A glutamate sits in a helix of the target, a DUF1871 family protein, with an acidic neighbour on one side and a loop dotted with aromatic rings close by. The binder facing this site is a nanobody of 121 residues. All the structures here are computer models, and every effect on binding is a prediction made by evaluating them, with nothing measured.

The target: MSVNRGFKLFRNEIRCIINKYDPFHLTNYGAPEDEYDAEVDRVLSFLVNKKNDRPLYEQIKQVFFDSFGKDVLFCNYKKLAKELREVCKKYKY

The starting nanobody: QVQLVETGGGLVQPGGSLRLSCAASGFSVSGKRSGWARQVPGKGLEWVSYIYDDGSTFYQDSVKGRFTISRDNAKSTVYLQMNSLKPEDTAVYYCATRYYDYSAGFTKMSWGQGTQVTVSS

Numbering runs straight along each chain, without an antibody scheme. The glutamate is the target's Glu35, and at the outset the binder's Arg33, Tyr50 and Arg98 all reach it. The binder's Trp47, Tyr52 and Phe58 lie along the target loop from Phe24 to Pro32, while the far end of CDR3 meets the target's Arg42 and Asp66 to Phe68. Each candidate carries one or more substitutions in the binder and is compared with the working design, the best one up to that point.

## Phenylalanine at 98

Can a ring stand in for the CDR3 arginine? With R98F, the candidate ranks far lower. Arg98 forms salt bridges with the target's Glu35 and Glu39, hydrogen-bonds to the Glu35 backbone and rests against Phe68. Phenylalanine keeps only the Phe68 contact, and the binder's Arg33 also loses its salt bridge to the target's Asp34. The likely cost is leaving acidic groups at the interface without a positive partner.

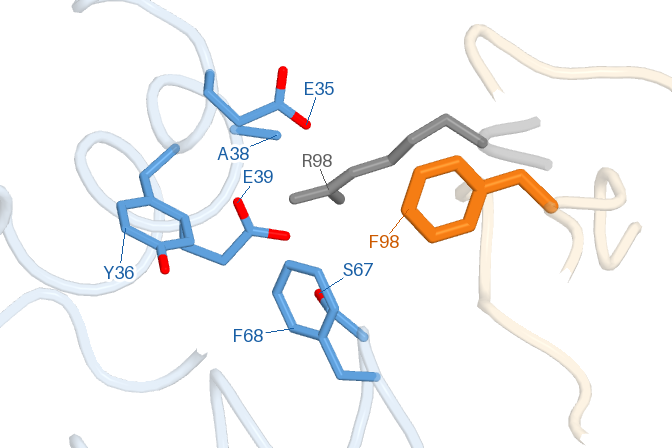
R98F near the target's Glu35, Glu39 and Phe68, with the old side chain gray, the new one orange and target residues blue. Only one of the repeated predictions is pictured each time, with dashes for its possible hydrogen bonds; some don't hold up in repeat predictions, and the text doesn't count them.

## Arginine at 50

What does a positive charge do in CDR2? Y50R ranks higher and becomes the working design. Tyr50 lies against the target's Glu35 and hydrogen-bonds to it, whereas the arginine settles against Leu26. That exchange alone does not explain the gain, though a positive charge plausibly suits the acidic surroundings.

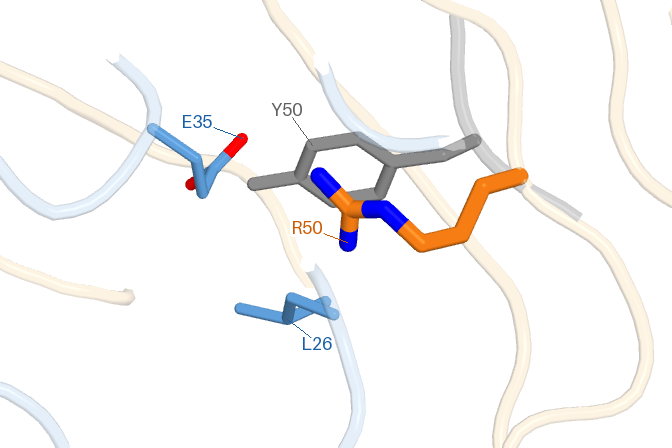
Y50R with the target's Leu26 and Glu35.

## Leucine at 58

Does CDR2 position 58 need its ring? F58L ranks lower. Phe58 leans on the target's Tyr29, but leucine touches Pro32 instead, and the whole binder shifts. The binder's Arg33 trades its Asp34 salt bridge for backbone hydrogen bonds, and its Trp47 loses a hydrogen bond to the backbone of the target's Phe24. The ring may help hold the binder in place on this loop.

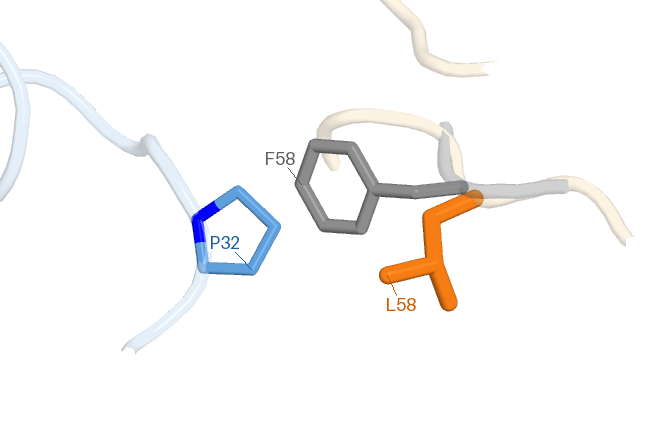
F58L and the target's Pro32, with the old binder laid onto the new pose.

## Positions 52, 106 and 108

How do changes to CDR2 and CDR3 fare together? Y52L/F106Y/K108V ranks higher, and all three substitutions are carried forward. Tyr52 hydrogen-bonds to the backbone of the target's Tyr29 and Ala31 and covers Gly30 to Pro32, while leucine simply rests on Gly30. Tyr106 retains the phenylalanine's contact with the target's Arg42 but not with Asp66, and Val108 touches Ser67 as the lysine does. The shorter list of contacts offers no clear explanation, and no single substitution can take the credit.

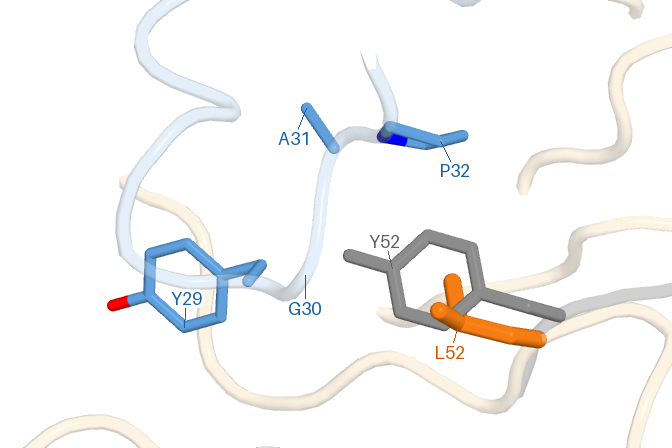
Y52L beside the target's Tyr29, Gly30, Ala31 and Pro32.

## Leucine at 58 in a new setting

Does leucine behave differently now that Leu52 is nearby? F58L again ranks lower. This time it touches the target's Tyr29 and Gly30, just as phenylalanine does. However, the binder's Trp47 loses a backbone hydrogen bond with Tyr29, and Leu52 slides from Gly30 to Pro32. A branched side chain seems to support this loop less well than a flat ring.

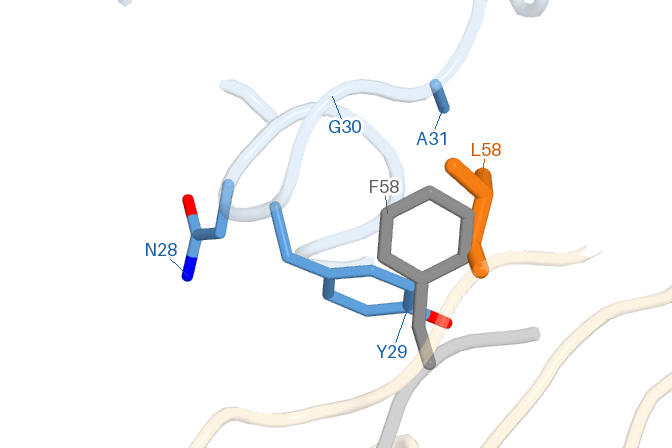
F58L against the target loop from Asn28 to Ala31.

## Tyrosine at 58

Is there room for a hydroxyl on the ring? F58Y ranks about the same, so Phe58 stays. Tyrosine lies on the target's Tyr29 and Gly30 in the same way, and its hydroxyl finds no hydrogen-bond partner on the target. The six-membered ring they share is probably what counts.

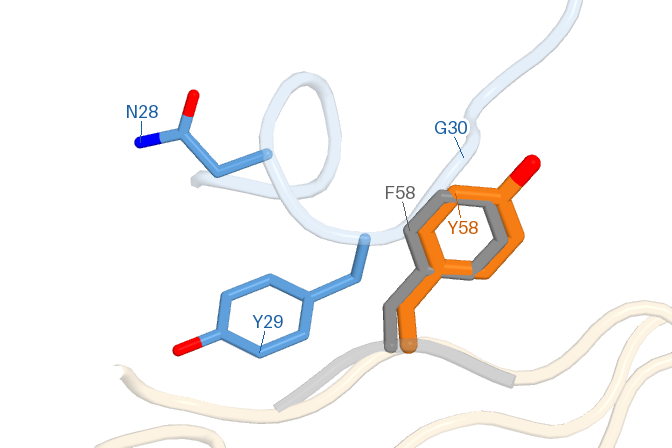
F58Y with the target's Asn28, Tyr29 and Gly30.

## Proline at 107

What happens if CDR3 is stiffened? T107P leaves the ranking essentially unchanged and is not adopted. Thr107 only grazes the target's Ala38, Glu39, Arg42 and Ser67. Proline makes firmer contact with Ala38, but this small addition brings no evident benefit.

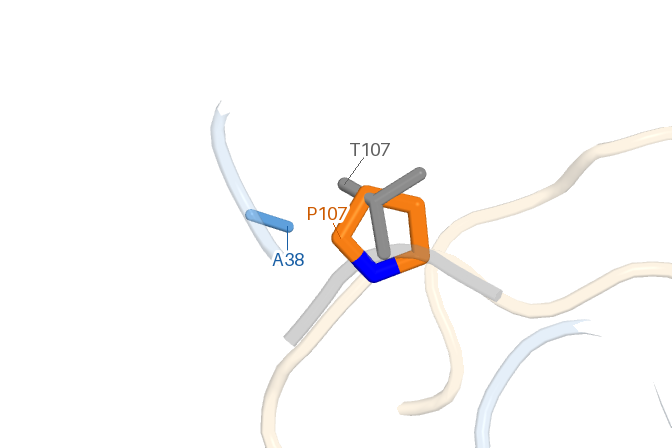
T107P next to the target's Ala38.

## Small side chains at 33, 52 and 58

Can CDR1 and CDR2 manage with less bulk? R33S/L52G/F58S ranks far lower. Arg33 rests on the target's Pro32 and forms salt bridges with Asp34 and Glu35, while serine scarcely reaches Glu35. Gly52 has no lasting contact in place of leucine's with Gly30, and Ser58 exchanges ring packing for a hydrogen bond to the Gly30 backbone. The binder's Arg50 also leaves the target's Leu26 and Tyr29. Lost charge and lost packing probably both contribute, in unknown shares.

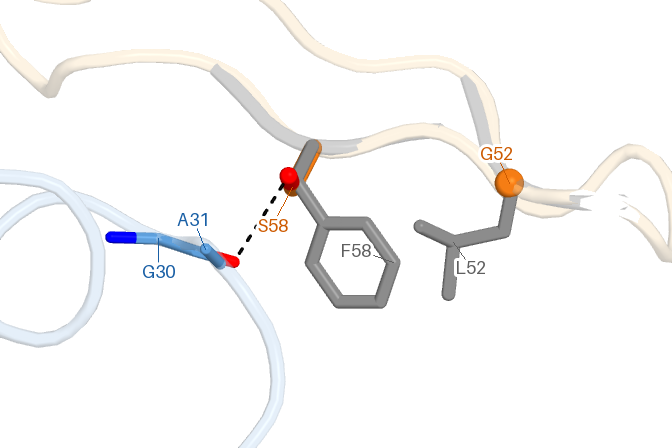
F58S and L52G near the target's Gly30 and Ala31, with the old binder laid onto the new pose.

## Positions 50, 58 and 107

What if CDR2 turns more acidic while CDR3 gains a ring? The R50M/F58D/T107F candidate falls far below the working design, and it docks differently. In the working design, Arg50 now lies on the target's Leu26 and Tyr29 and forms a salt bridge with Glu35. Met50 instead lands on Phe74 and Cys75. Asp58 abandons Tyr29 and Gly30 to pair with the target's Asn76 and Lys79, and Phe107 swings from the fringe of the interface onto Tyr29. These contacts belong to another pose, so they say little about each substitution at the original site.

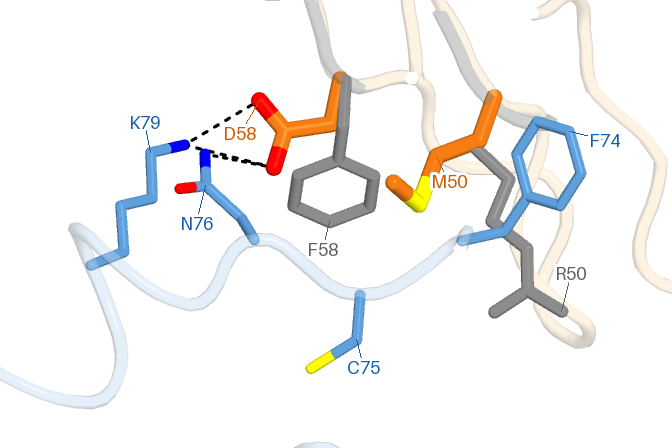
R50M and F58D with the target's Phe74, Cys75, Asn76 and Lys79, the old binder laid onto the new pose.

## Isoleucine at 58

Does a different branching pattern suit the loop? F58I ranks lower. Isoleucine holds on to the target's Tyr29 but loses Gly30, and the binder's Leu52 also moves off Gly30 toward Pro32. Glycine leaves its backbone exposed, and a flat ring probably covers that surface better than either leucine or isoleucine.

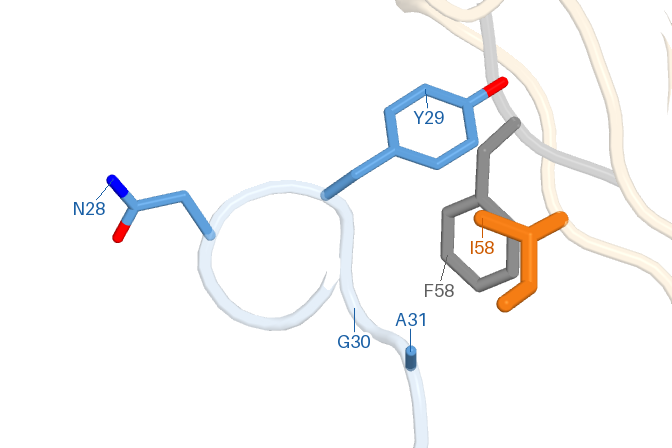
F58I beside the target's Asn28, Tyr29, Gly30 and Ala31.

## Phenylalanine at 109

How does a ring compare with methionine late in CDR3? M109F ranks higher and joins the working design. Met109 touches the target's Phe68 and makes a main-chain hydrogen bond with Ser67. Phenylalanine preserves both and also reaches the target's Phe24. The binder's Leu45 and Trp47 close in on Phe68 as Arg98 leaves it, and its Tyr94 meets the target's Lys70. A tighter aromatic cluster is the likely source of the gain.

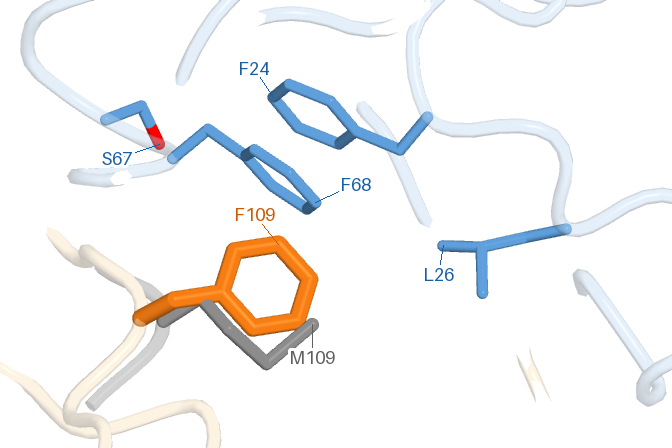
M109F among the target's Phe24, Leu26, Ser67 and Phe68.

## Histidine at 33

Can histidine do the job of the CDR1 arginine? R33H ranks far lower. The salt bridges to the target's Asp34 and Glu35 and the contact with Pro32 give way to a hydrogen bond with Glu35. Farther off, the binder's Trp47 loses touch with His25 and the Tyr29 backbone, and its Leu45 leaves Phe68. Histidine is shorter and mostly uncharged at neutral pH, which probably makes it a poor partner for the acidic pair.

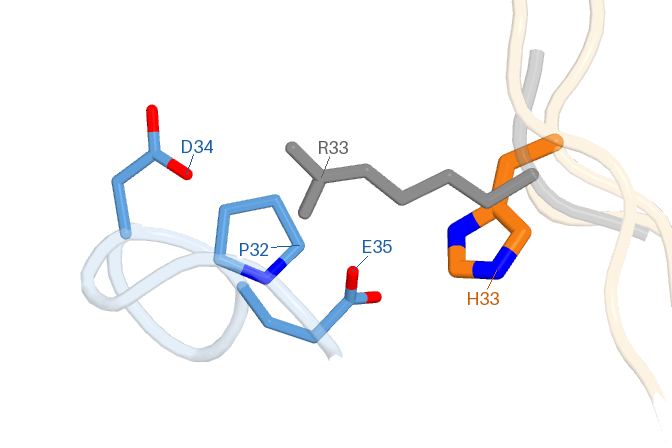
R33H with the target's Pro32, Asp34 and Glu35.

## Tryptophan at 58

What does a larger ring do on the loop? With F58W, the design ranks far lower. Tryptophan still covers the target's Tyr29 and Gly30, and even adds a hydrogen bond to the Tyr29 backbone. Its neighbours pay, however: the binder's Trp47 loses its own backbone hydrogen bond with Tyr29, and Arg50 loses contact with that residue. The extra bulk seems to disturb the arrangement that phenylalanine and tyrosine fit into.

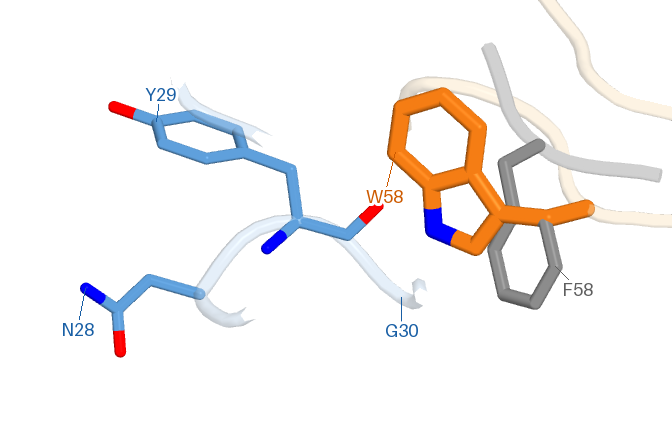
F58W against the target's Asn28, Tyr29 and Gly30.

## Lysine at 98

Will another positive side chain serve here? R98K ranks about level with the working design, which keeps its arginine. Lysine retains the salt bridge and backbone hydrogen bond to the target's Glu35, though it lacks the salt bridge to Glu39. Set beside the phenylalanine result, this suggests that a positive charge at Glu35 matters most and that the link to Glu39 is dispensable.

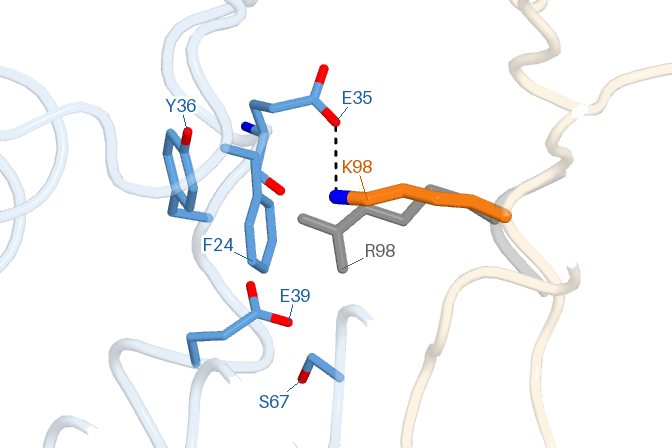
R98K near the target's Phe24, Glu35, Tyr36, Glu39 and Ser67.

## Positions 33, 52 and 59

What comes of a hydrophobic residue at 33 alongside changes in CDR2? R33L/L52Y/Y59I ranks far lower. Leu33 only brushes the target's Glu35, without arginine's salt bridges. The restored Tyr52 sits on Ala31 and Pro32, where leucine covers Gly30 and Pro32, and Ile59 loses tyrosine's faint contact with the target's Tyr29. The binder's Trp47 pulls away from Tyr29 too. Given R33H, the missing charge is the leading suspect, although this candidate cannot separate the effects.

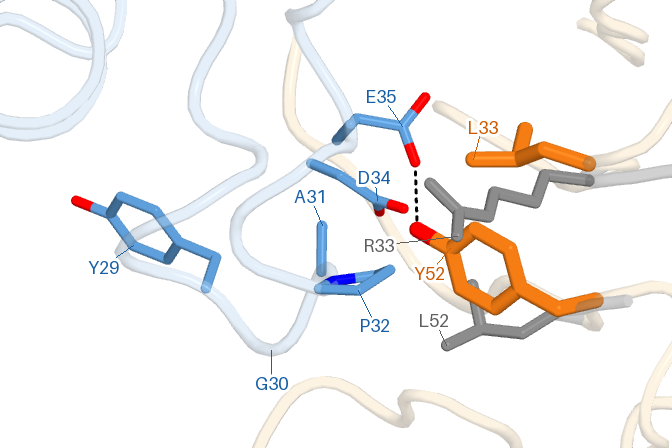
L52Y and R33L along the target's Tyr29 to Pro32, Asp34 and Glu35.

## Arginine at 59

Does another positive charge in CDR2 make a difference? Y59R neither raises nor lowers the ranking appreciably, and Tyr59 remains. Both side chains merely skim the target's Tyr29, and the arginine forms no salt bridge with the target. Charge appears to offer little at this edge of the interface.

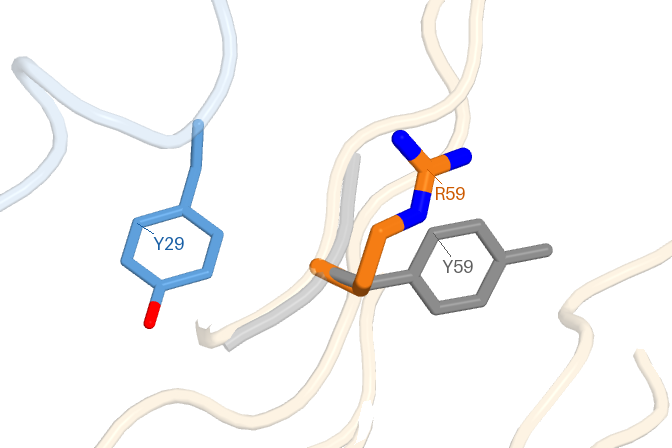
Y59R near the target's Tyr29.

## Isoleucine at 107

Does it matter whether position 107 is polar? T107I ranks much the same, so threonine is retained. Like threonine, isoleucine stays at the very limit of contact with the target's Ala38, Glu39, Arg42 and Ser67. Together with the proline result, this suggests a position that tolerates modest side chains and contributes little.

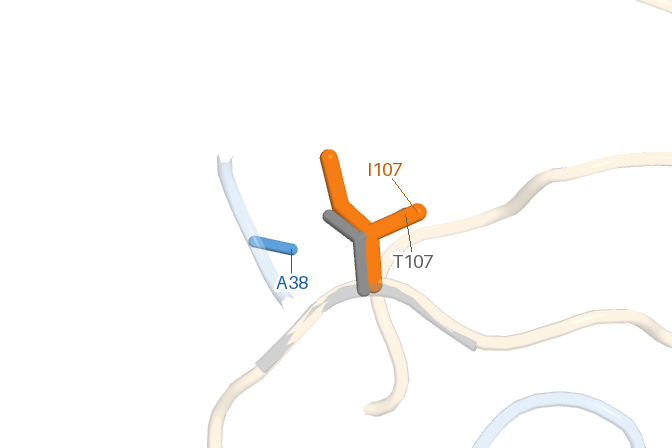
T107I beside the target's Ala38.

## Leucine at 108

What does a little more length do next door? V108L ties, roughly, with the working design and is set aside. Leucine rests on the target's Ser67 as valine does. The binder's Tyr106 picks up a hydrogen bond to the target's Arg42, with no clear gain, perhaps because water competes well for such partners.

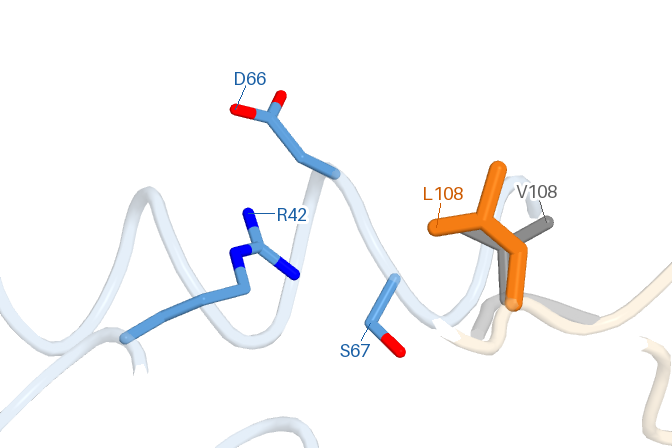
V108L with the target's Arg42, Asp66 and Ser67.

## Isoleucine at 98

Can an aliphatic side chain face the glutamates? R98I ranks far lower. Isoleucine cannot supply arginine's salt bridges to the target's Glu35 and Glu39, and the modelling finds no reliable placement for the binder, so there are no new contacts to interpret. With lysine tolerated and both hydrophobic replacements costly, charge is the simplest explanation.

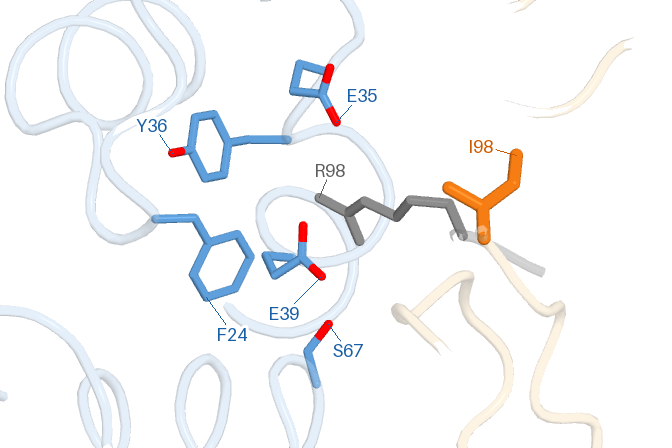
R98I near the target's Glu35, Tyr36 and Glu39, with the variant laid onto the earlier design's pose.

## The resulting design

The best design overall carries Y50R/Y52L/F106Y/K108V/M109F. It ranks far higher than the starting nanobody, and its interface is predicted with confidence.

Its sequence: QVQLVETGGGLVQPGGSLRLSCAASGFSVSGKRSGWARQVPGKGLEWVSRILDDGSTFYQDSVKGRFTISRDNAKSTVYLQMNSLKPEDTAVYYCATRYYDYSAGYTVFSWGQGTQVTVSS

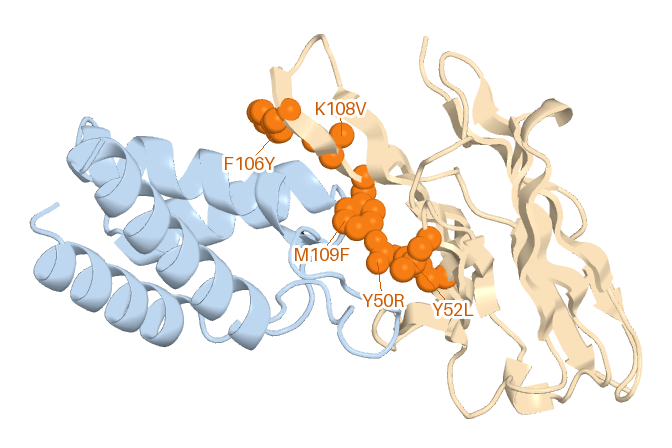
The whole final complex, with the target pale blue, the binder pale orange and the side chains that differ from the start as orange spheres.

## What this target wants

The predictions favor positive charge around the target's Asp34, Glu35 and Glu39. That means arginine at binder positions 33 and 50, and arginine or lysine at 98, all converging on Glu35. Histidine at 33 and hydrophobic residues at 98 carry large predicted penalties.

They also favor well-fitted aromatic packing on either side of that patch. Phenylalanine or tyrosine at binder position 58 covers the target's Tyr29 and Gly30, while leucine, isoleucine and especially tryptophan are best avoided there. Phenylalanine at 109 nestles against the target's Phe24 and Phe68, with its main chain bonded to Ser67. The framework residues Leu45, Trp47 and Trp111 surround Phe68 as well. They are never varied here, but Trp47's hold on the Phe24 to Tyr29 loop weakens in many lower-ranking candidates, so it looks worth protecting.

The binder's Leu52, Tyr106 and Val108 are favored as a set, with their separate contributions unresolved. Positions 59, 107 and 108 accept the single substitutions tried without predicted gain. Above all, the models argue against removing the charges that face Glu35 or accepting a new contact that displaces its neighbours from the Tyr29 loop.